# Reading a nanobody interface against a DUF4286 protein

The target is a DUF4286 domain-containing protein from Bacteroidota. The site is a helical surface of acidic and hydrophobic residues, next to a strand rich in aromatics. Our binder is a 122-residue nanobody, numbered sequentially rather than by an antibody scheme.

Target sequence: MYLQNVTFNIDTQAEVEFLSWMKTQHIPEIMATGLPTNFKILKLLTEVHNGGSTYSFQYAFETKQHYDIYEAIHFDGLIAKVDARYKGKYVFFASLLQEMDV

Starting nanobody: QWQLVESGGGLVQAGGSLRLSCTASGFTVSSYHMGWYRQTAGNEREWVAYILTSGAISYADSVKGRFTISRDNAKNTVYLQMNSLKPEDTAVYYCAAKKKRTLPRRITKLYWGQGTPVTVSS

Computed backbone of the complex, before any changes:
């Protein structure tokens, strides 16, 4: 199982509206691509140094190929919608993680 | 000089076929994610098909089973074979090139061709 972690730091003044938009509009559009199988929203509670609120949005992918297709075809267009709405109010960082067997 | 040049568009009857070509100069098609988009008047360009640098292929649901994307590295060309064409496939078709993502904080730039119009009559 593969996990795309997209971390946002969002200005505190925009935080409530950002979360509402993410839950009601943006995440549904991401899931509608049919490539992620699940998602989680996590708030960072420790060591906030940037003057905003930090959230981890995690999307699960069954295979590396599903992620590669999603990242190549869909991710940039989806992140551009965040940029269109919150330009100057956020920064983001995306990484891919693999679940390791024990 | 970077260029993508599409060809093969035209007028075709419903149920017919067309083959679009996209020839690149200034870069190697096998080093980029290569794709086809289409655009109708008053709408944004929509994704149709992609072939990734890995060779993985994906299609939009509206064209699955009817369209085939392929790549000829010797000719530096990507093709879109369009079969069983419908009037709703009428659009300007654009070739696009996209680098693999190397930066975790940036949107990857798309490179576009000029477009080739396709009209499917009933």
């Amino acid at each position: 199982m593969y996990l795309q972690n997209v971390t946002f730091n969002i200005d505190t003044q925009a935080e409530v509206e950002f979360l509402s938009w993410m839950k009601t509009q943006h995440i549904p559009e991401i899931m509608a691509t049919g490539l992620p199988t699940n998602f989680k929203i996590l708030k960072l509670l420790t060591e906030v140094h940037n003057g905003g609120s930090t959230y981890s949005f995690q999307y699960a992918f069954e295979t590396k190929q599903h992620y590669d297709i999603y990242e190549a075809i869909h991710f940039d267009g989806l992140i551009a919608k965040v940029d269109a709405r919150y330009k100057g109010k956020y920064v983001f960082f995306a990484s891919l993680l693999q679940e390791m067997d024990v | 000089q970077w260029q993508l040049v599409e060809s093969g568009g035209g007028l075709v009857q419903a149920g017919g076929s067309l083959r679009l070509s996209c020839t690149a100069s200034g870069f190697t098609v096998s080093s980029y994610h290569m794709g086809w988009y289409r655009q109708t008047a008053g709408n944004e360009r929509e994704w149709v098909a992609y072939i990734l640098t890995s060779g993985a292929i994906s299609y939009a649901d509206s064209v699955k089973g009817r369209f085939t994307i392929s790549r000829d590295n010797a000719k530096n060309t990507v093709y879109l074979q369009m079969n069983s064409l419908k009037p709703e496939d009428t659009a300007v078709y654009y070739c696009a090139a996209k680098k693999k993502r190397t930066l975790p904080r940036r949107i990857t730039k798309l490179y576009w061709g000029q477009g080739t119009p396709v009209t499917v009559s009933s």

All structures and binding effects here are computed, and none has been tested experimentally. Each candidate mutates the running best nanobody and is compared with it.

## K98N/P104Y

In CDR3, K98 forms a salt bridge with target D76 and hydrogen-bonds to A72's backbone, while P104 meets target F93 and A94. Is K98N/P104Y beneficial? No, it is predicted to be highly detrimental. No reliable binding pose emerges. Losing the charge may matter, but either mutation could be responsible.

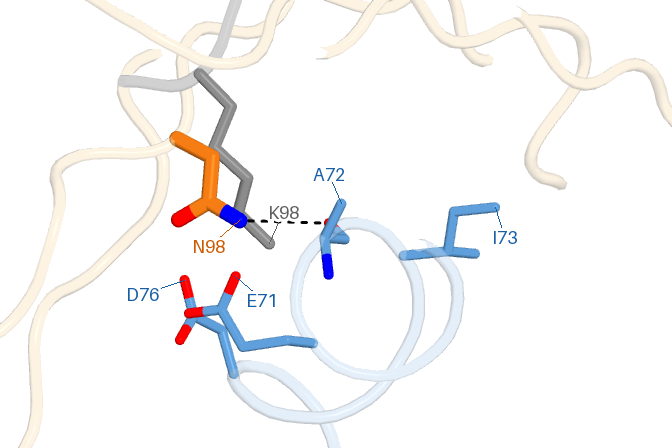
K98N near target E71, A72 and D76, with the old side chain gray, the new orange and target residues blue. Each close-up shows one of several predicted models, with close polar atoms joined by dashes; the text counts only contacts that most of the models share.

## A56I/T108L

Binder A56 touches target Q65, and T108 hydrogen-bonds to target D76. Does A56I/T108L compromise binding? No, it's a predicted improvement and becomes the running best. I56 also reaches target I69, while L108 rests against D76 and keeps its backbone hydrogen bond. Binder K98 gains a bond to target E71's backbone, and I107 reaches target D83 and F92. Fuller packing may help, though neither mutation is isolated.

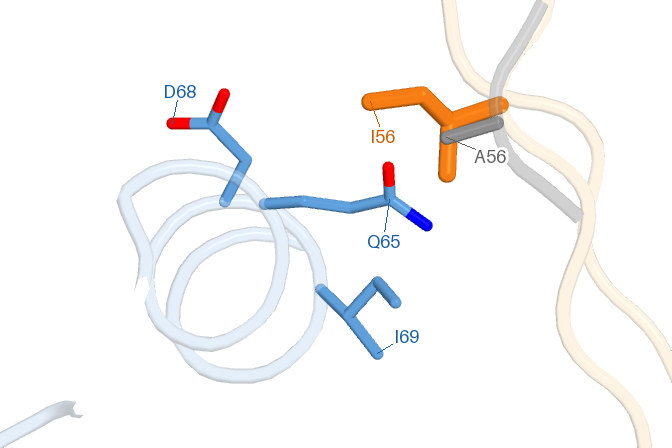
A56I beside target Q65, D68 and I69.

## I56H

CDR2's I56 lies against target Q65 and I69. Is I56H likely to gain or lose affinity? It is predicted to lose. Histidine keeps both neighbors and hydrogen-bonds to Q65, but binder S58 loses touch with I69. An aliphatic side chain may fit better here.

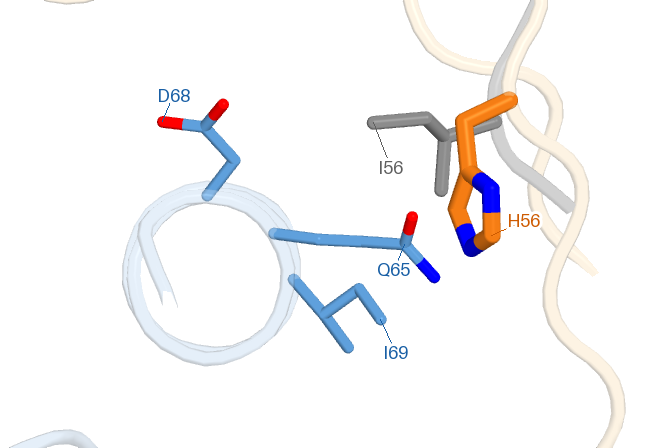
I56H beside target Q65, D68 and I69.

## R106K/L108K

Binder R106 grazes target D76 and F92, and L108 rests against D76. Does R106K/L108K leave binding better or worse? Worse, in the prediction. The lysines keep those contacts, but binder K98 loses its bond to target E71 and its packing against A72. Added positive charge may unsettle K98.

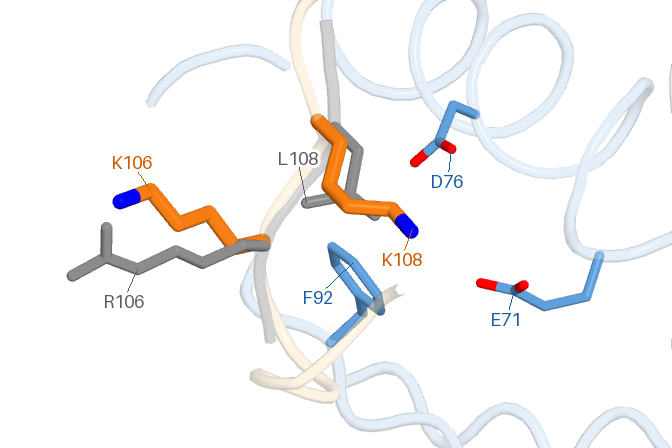
R106K/L108K with target E71, D76 and F92.

## K98D

Binder K98 pairs with target D76 and bonds to the backbone of E71 and A72. Is the binder improved by K98D? It appears not; predicted binding worsens sharply. No dependable pose remains, plausibly because aspartate repels D76 and cannot donate those hydrogen bonds.

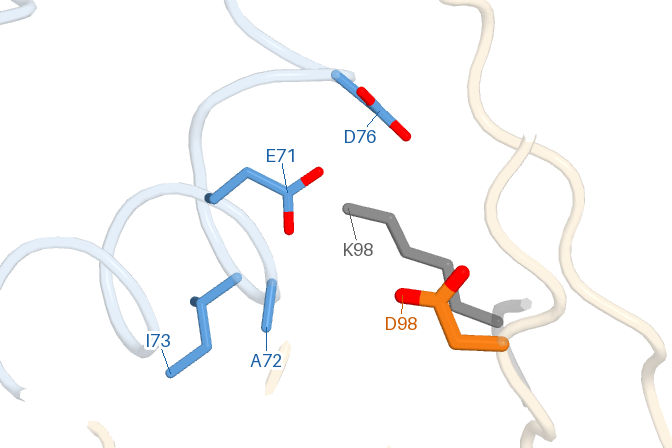
K98D facing target E71, A72 and D76.

## L52P/K98V

CDR2's L52 touches target D68 and A72, while K98 holds target D76. Can L52P/K98V be called beneficial? No, modelled binding is far worse, and the pose is uncertain. Valine cannot form a salt bridge, and proline may distort CDR2.

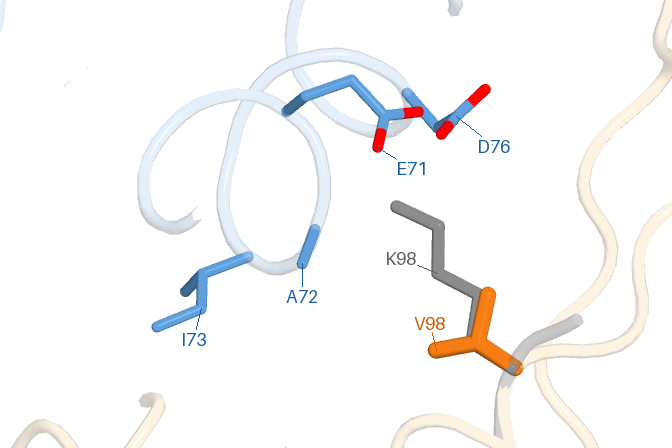
K98V, laid onto the earlier design's pose, near target E71, A72 and D76.

## R101Y

CDR3's R101 forms salt bridges with target E71 and D76 and leans on F75. Does R101Y compromise binding? Yes, severely, by prediction. The complex has no convincing pose, probably because a neutral ring cannot replace arginine between the acids.

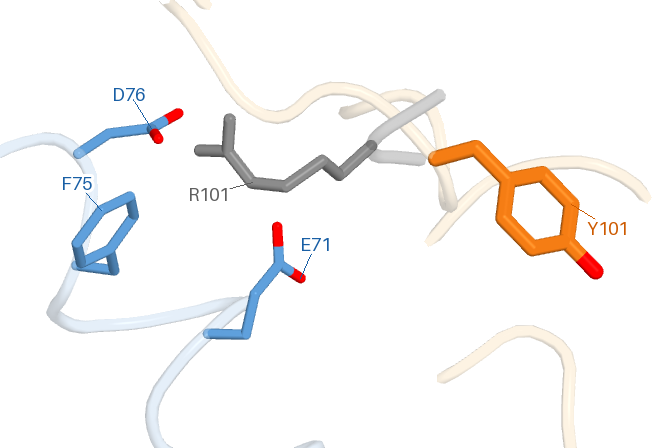
R101Y among target E71, F75 and D76.

## I107P

Binder I107 nestles among target D76, I79, A80, D83 and F92. Should I107P gain or lose affinity? A loss is expected. Proline no longer reaches D83 or F92, and binder K98 loses its bond to target E71. The compact ring seems to underfill this patch.

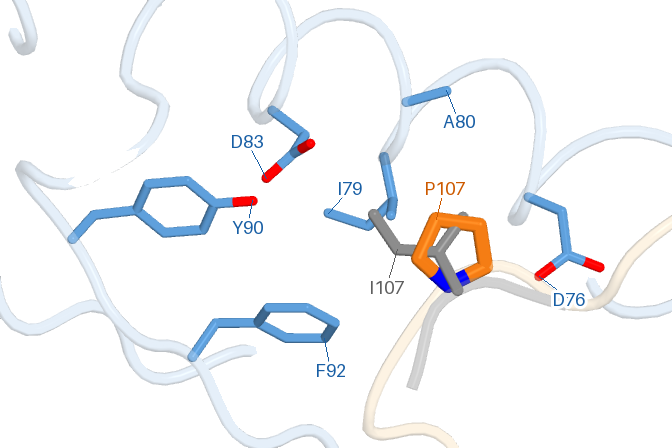
I107P near target I79, A80, D83 and F92.

## Y50A

CDR2's Y50 touches target I73. Is binding better or worse with Y50A? Neither; computed binding is about equal, and Y50 stays. Alanine still meets I73, suggesting that the aromatic ring contributes little.

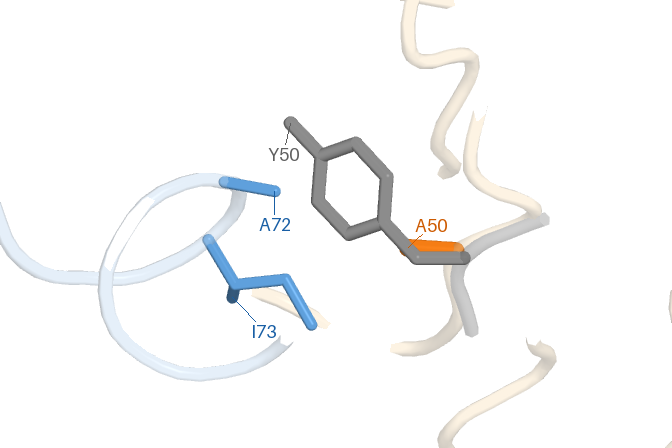
Y50A beside target A72 and I73.

## S58V

CDR2's S58 sits against target I69. Does S58V improve the binder? Apparently not; predicted binding hardly changes, so S58 stays. Valine also touches target I73, and binder H33, K98 and R101 gain polar contacts with target E71. Extra contacts need not mean a better design.

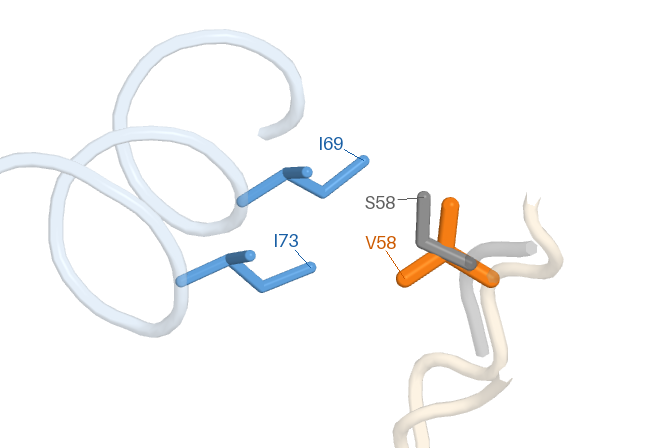
S58V beside target I69 and I73.

## S58G

S58G removes the small side chain that meets target I69. Is that beneficial? No, it is predicted to be very damaging. Glycine makes no lasting target contact, although binder Y50 and L52 now touch I69. Its flexibility may loosen this part of the nanobody.

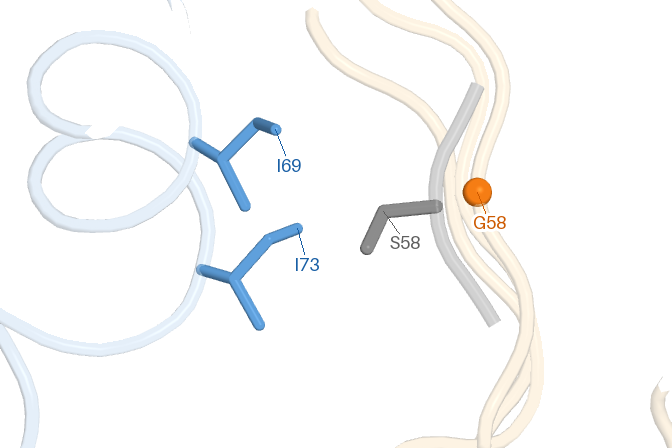
S58G near target I69 and I73.

## R105N

CDR3's R105 lies against F93 on the target strand. Does R105N compromise binding? No, it's a large predicted improvement and becomes the running best. Asparagine merely brushes target F92, so the contacts don't explain the gain.

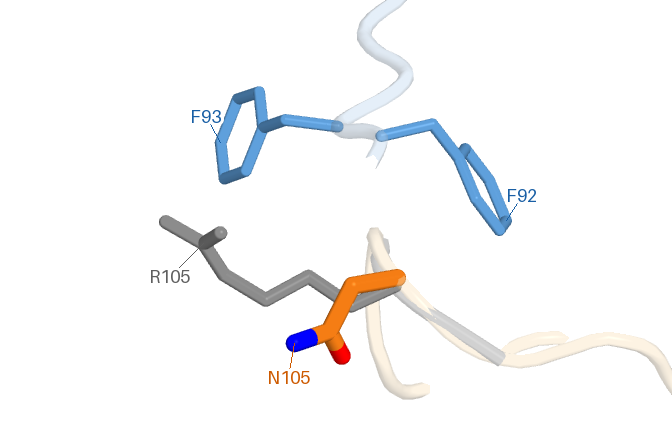
R105N beside target F92 and F93.

## I56V/R101K

Binder I56 touches target Q65 and I69, while R101 engages target E71, F75 and D76. Is I56V/R101K likely to gain or lose affinity? It is predicted to lose heavily. Valine keeps its neighbors and lysine keeps the salt bridges, but the F75 contact disappears, as does binder P104's backbone bond to target A94. Charge alone may be insufficient at 101, though valine could share the blame.

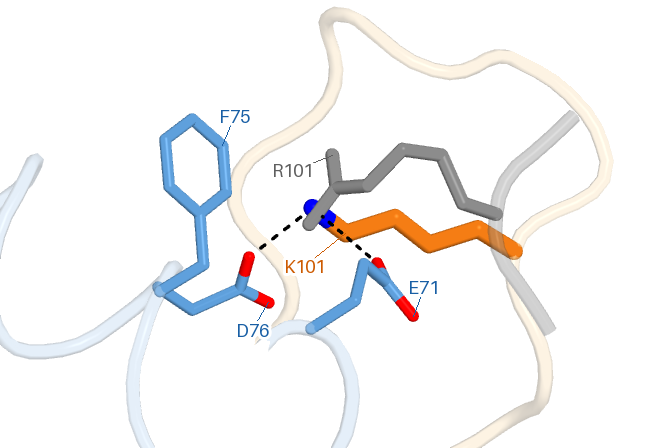
R101K among target E71, F75 and D76.

## H33Y/S58F

CDR1's H33 touches target A72, and S58 meets target I69. Does H33Y/S58F leave binding better or worse? Far worse, as modelled. Tyrosine hydrogen-bonds to target E71 and phenylalanine reaches D68, but binder W47, L52 and I56 lose target H74, D68 and Q65, respectively. The larger rings may displace their neighbors.

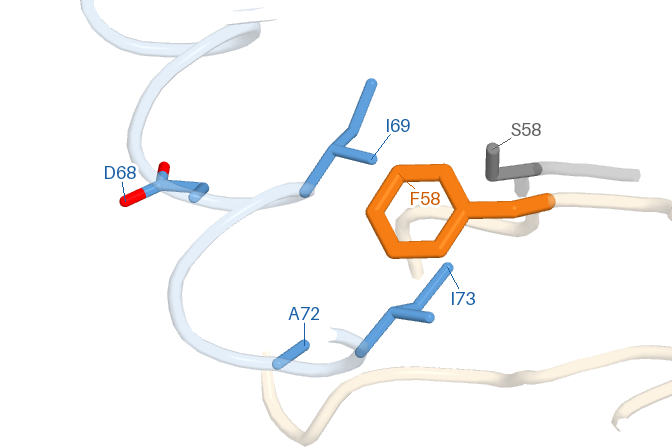
S58F near target D68, I69, A72 and I73.

## R106V

Binder R106 only skims target D76 and F92. Is the binder improved by R106V? It appears so: predicted binding is better, making this the running best. Valine's contacts are just as faint, which leaves the gain unexplained.

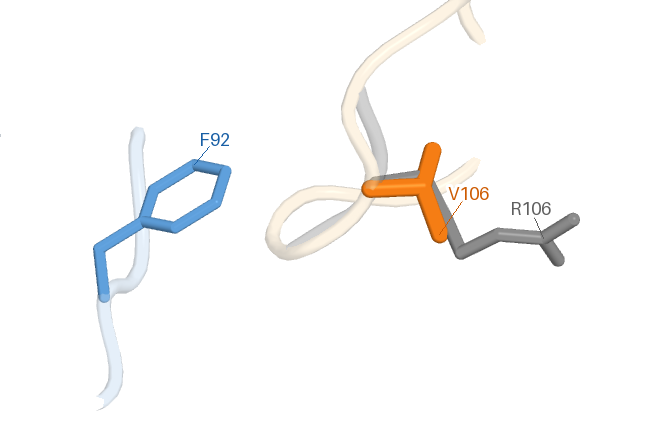
R106V near target F92.

## I107W

Binder I107 spans the target's helical D76, I79, A80 and D83 and the strand's F92. Is I107W beneficial? No, the computed effect is strongly detrimental. Tryptophan keeps the helix contacts but loses F92, as proline did, suggesting that shape matters more than bulk.

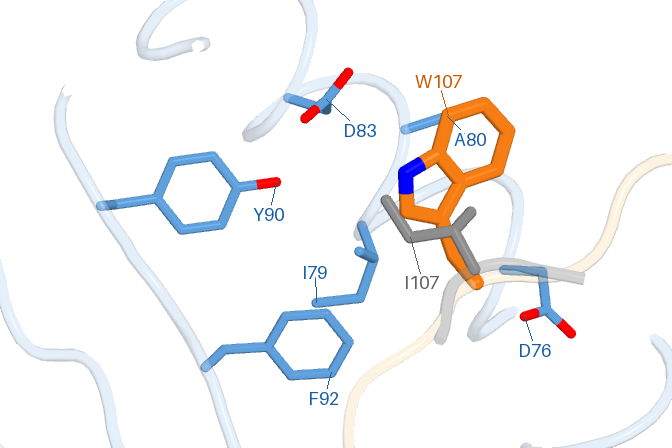
I107W near target I79, A80, D83 and F92.

## R101N

Binder R101 links target E71 and D76 while touching F75. Does R101N compromise binding? Yes, the predicted loss is large. No trustworthy pose emerges, presumably because asparagine has neither arginine's reach nor its charge.

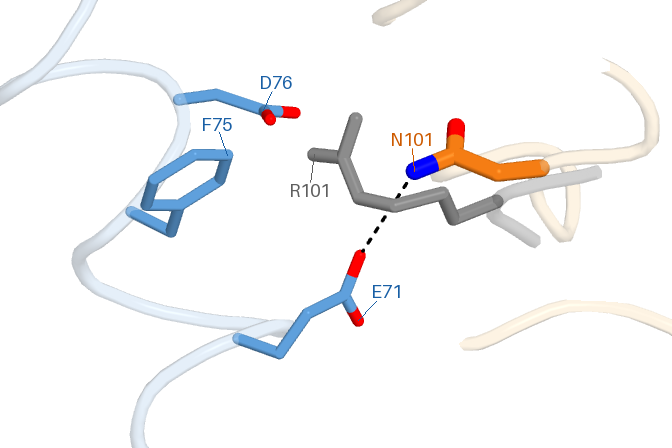
R101N among target E71, F75 and D76.

## L52I/R101K

Binder L52 meets target D68 and A72, and R101 bridges target E71 and D76. Should L52I/R101K gain or lose affinity? A steep loss is predicted, with the pose unresolved. Both candidates containing R101K fare badly, which casts suspicion on lysine, although it is never tested alone.

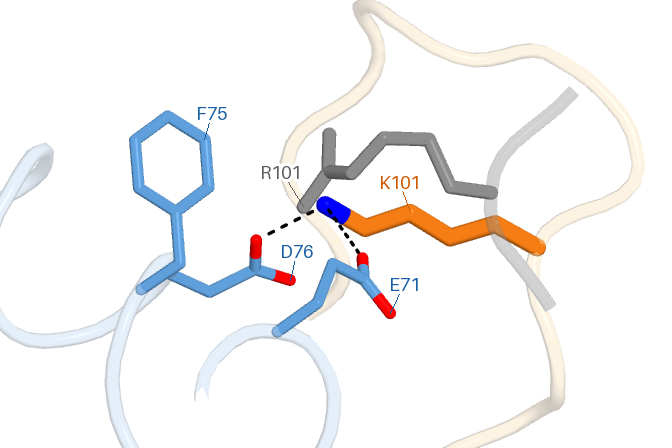
R101K facing target E71, F75 and D76.

## S58E/N105G

Binder S58 touches target I69, and N105 brushes target F92. Is binding better or worse with S58E/N105G? Worse, by prediction. Glutamate meets target I69 and I73, while glycine still grazes F92. The cost could come from placing charge against hydrophobic residues or from a floppier CDR3.

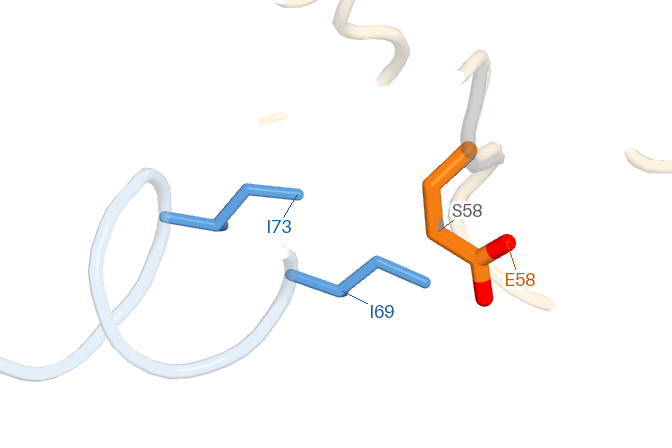
S58E beside target I69 and I73.

## What this target wants

The best design overall carries A56I/R105N/R106V/T108L. It has a confidently modelled interface and is predicted to bind far better than the start.

Final nanobody: QWQLVESGGGLVQAGGSLRLSCTASGFTVSSYHMGWYRQTAGNEREWVAYILTSGIISYADSVKGRFTISRDNAKNTVYLQMNSLKPEDTAVYYCAAKKKRTLPNVILKLYWGQGTPVTVSS

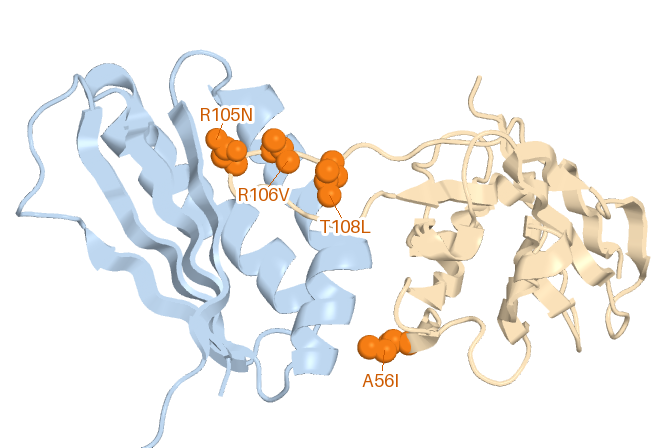
The final complex, with the target pale blue, the binder pale orange and side chains that differ from the start as orange spheres.

The predictions favor a CDR3 that offers K98 and R101 to the acidic patch around target E71 and D76. Every candidate replacing either fares far worse. They also favor isoleucine at binder 107, reaching from helix to strand, in a design where P104 bonds to target A94's backbone. Positive charge is not useful everywhere: at the interface's edge, binder N105 and V106 are preferred to arginine.

Aliphatic I56 and L108 are favored as a pair in the binder. Position 58 accepts serine or valine, and 50 tolerates alanine. The predictions argue against histidine at 56, glycine at 58, and proline or tryptophan at 107. Paired mutations also suggest avoiding larger rings at 33 and 58, glutamate at 58, and lysine at 101 or 108.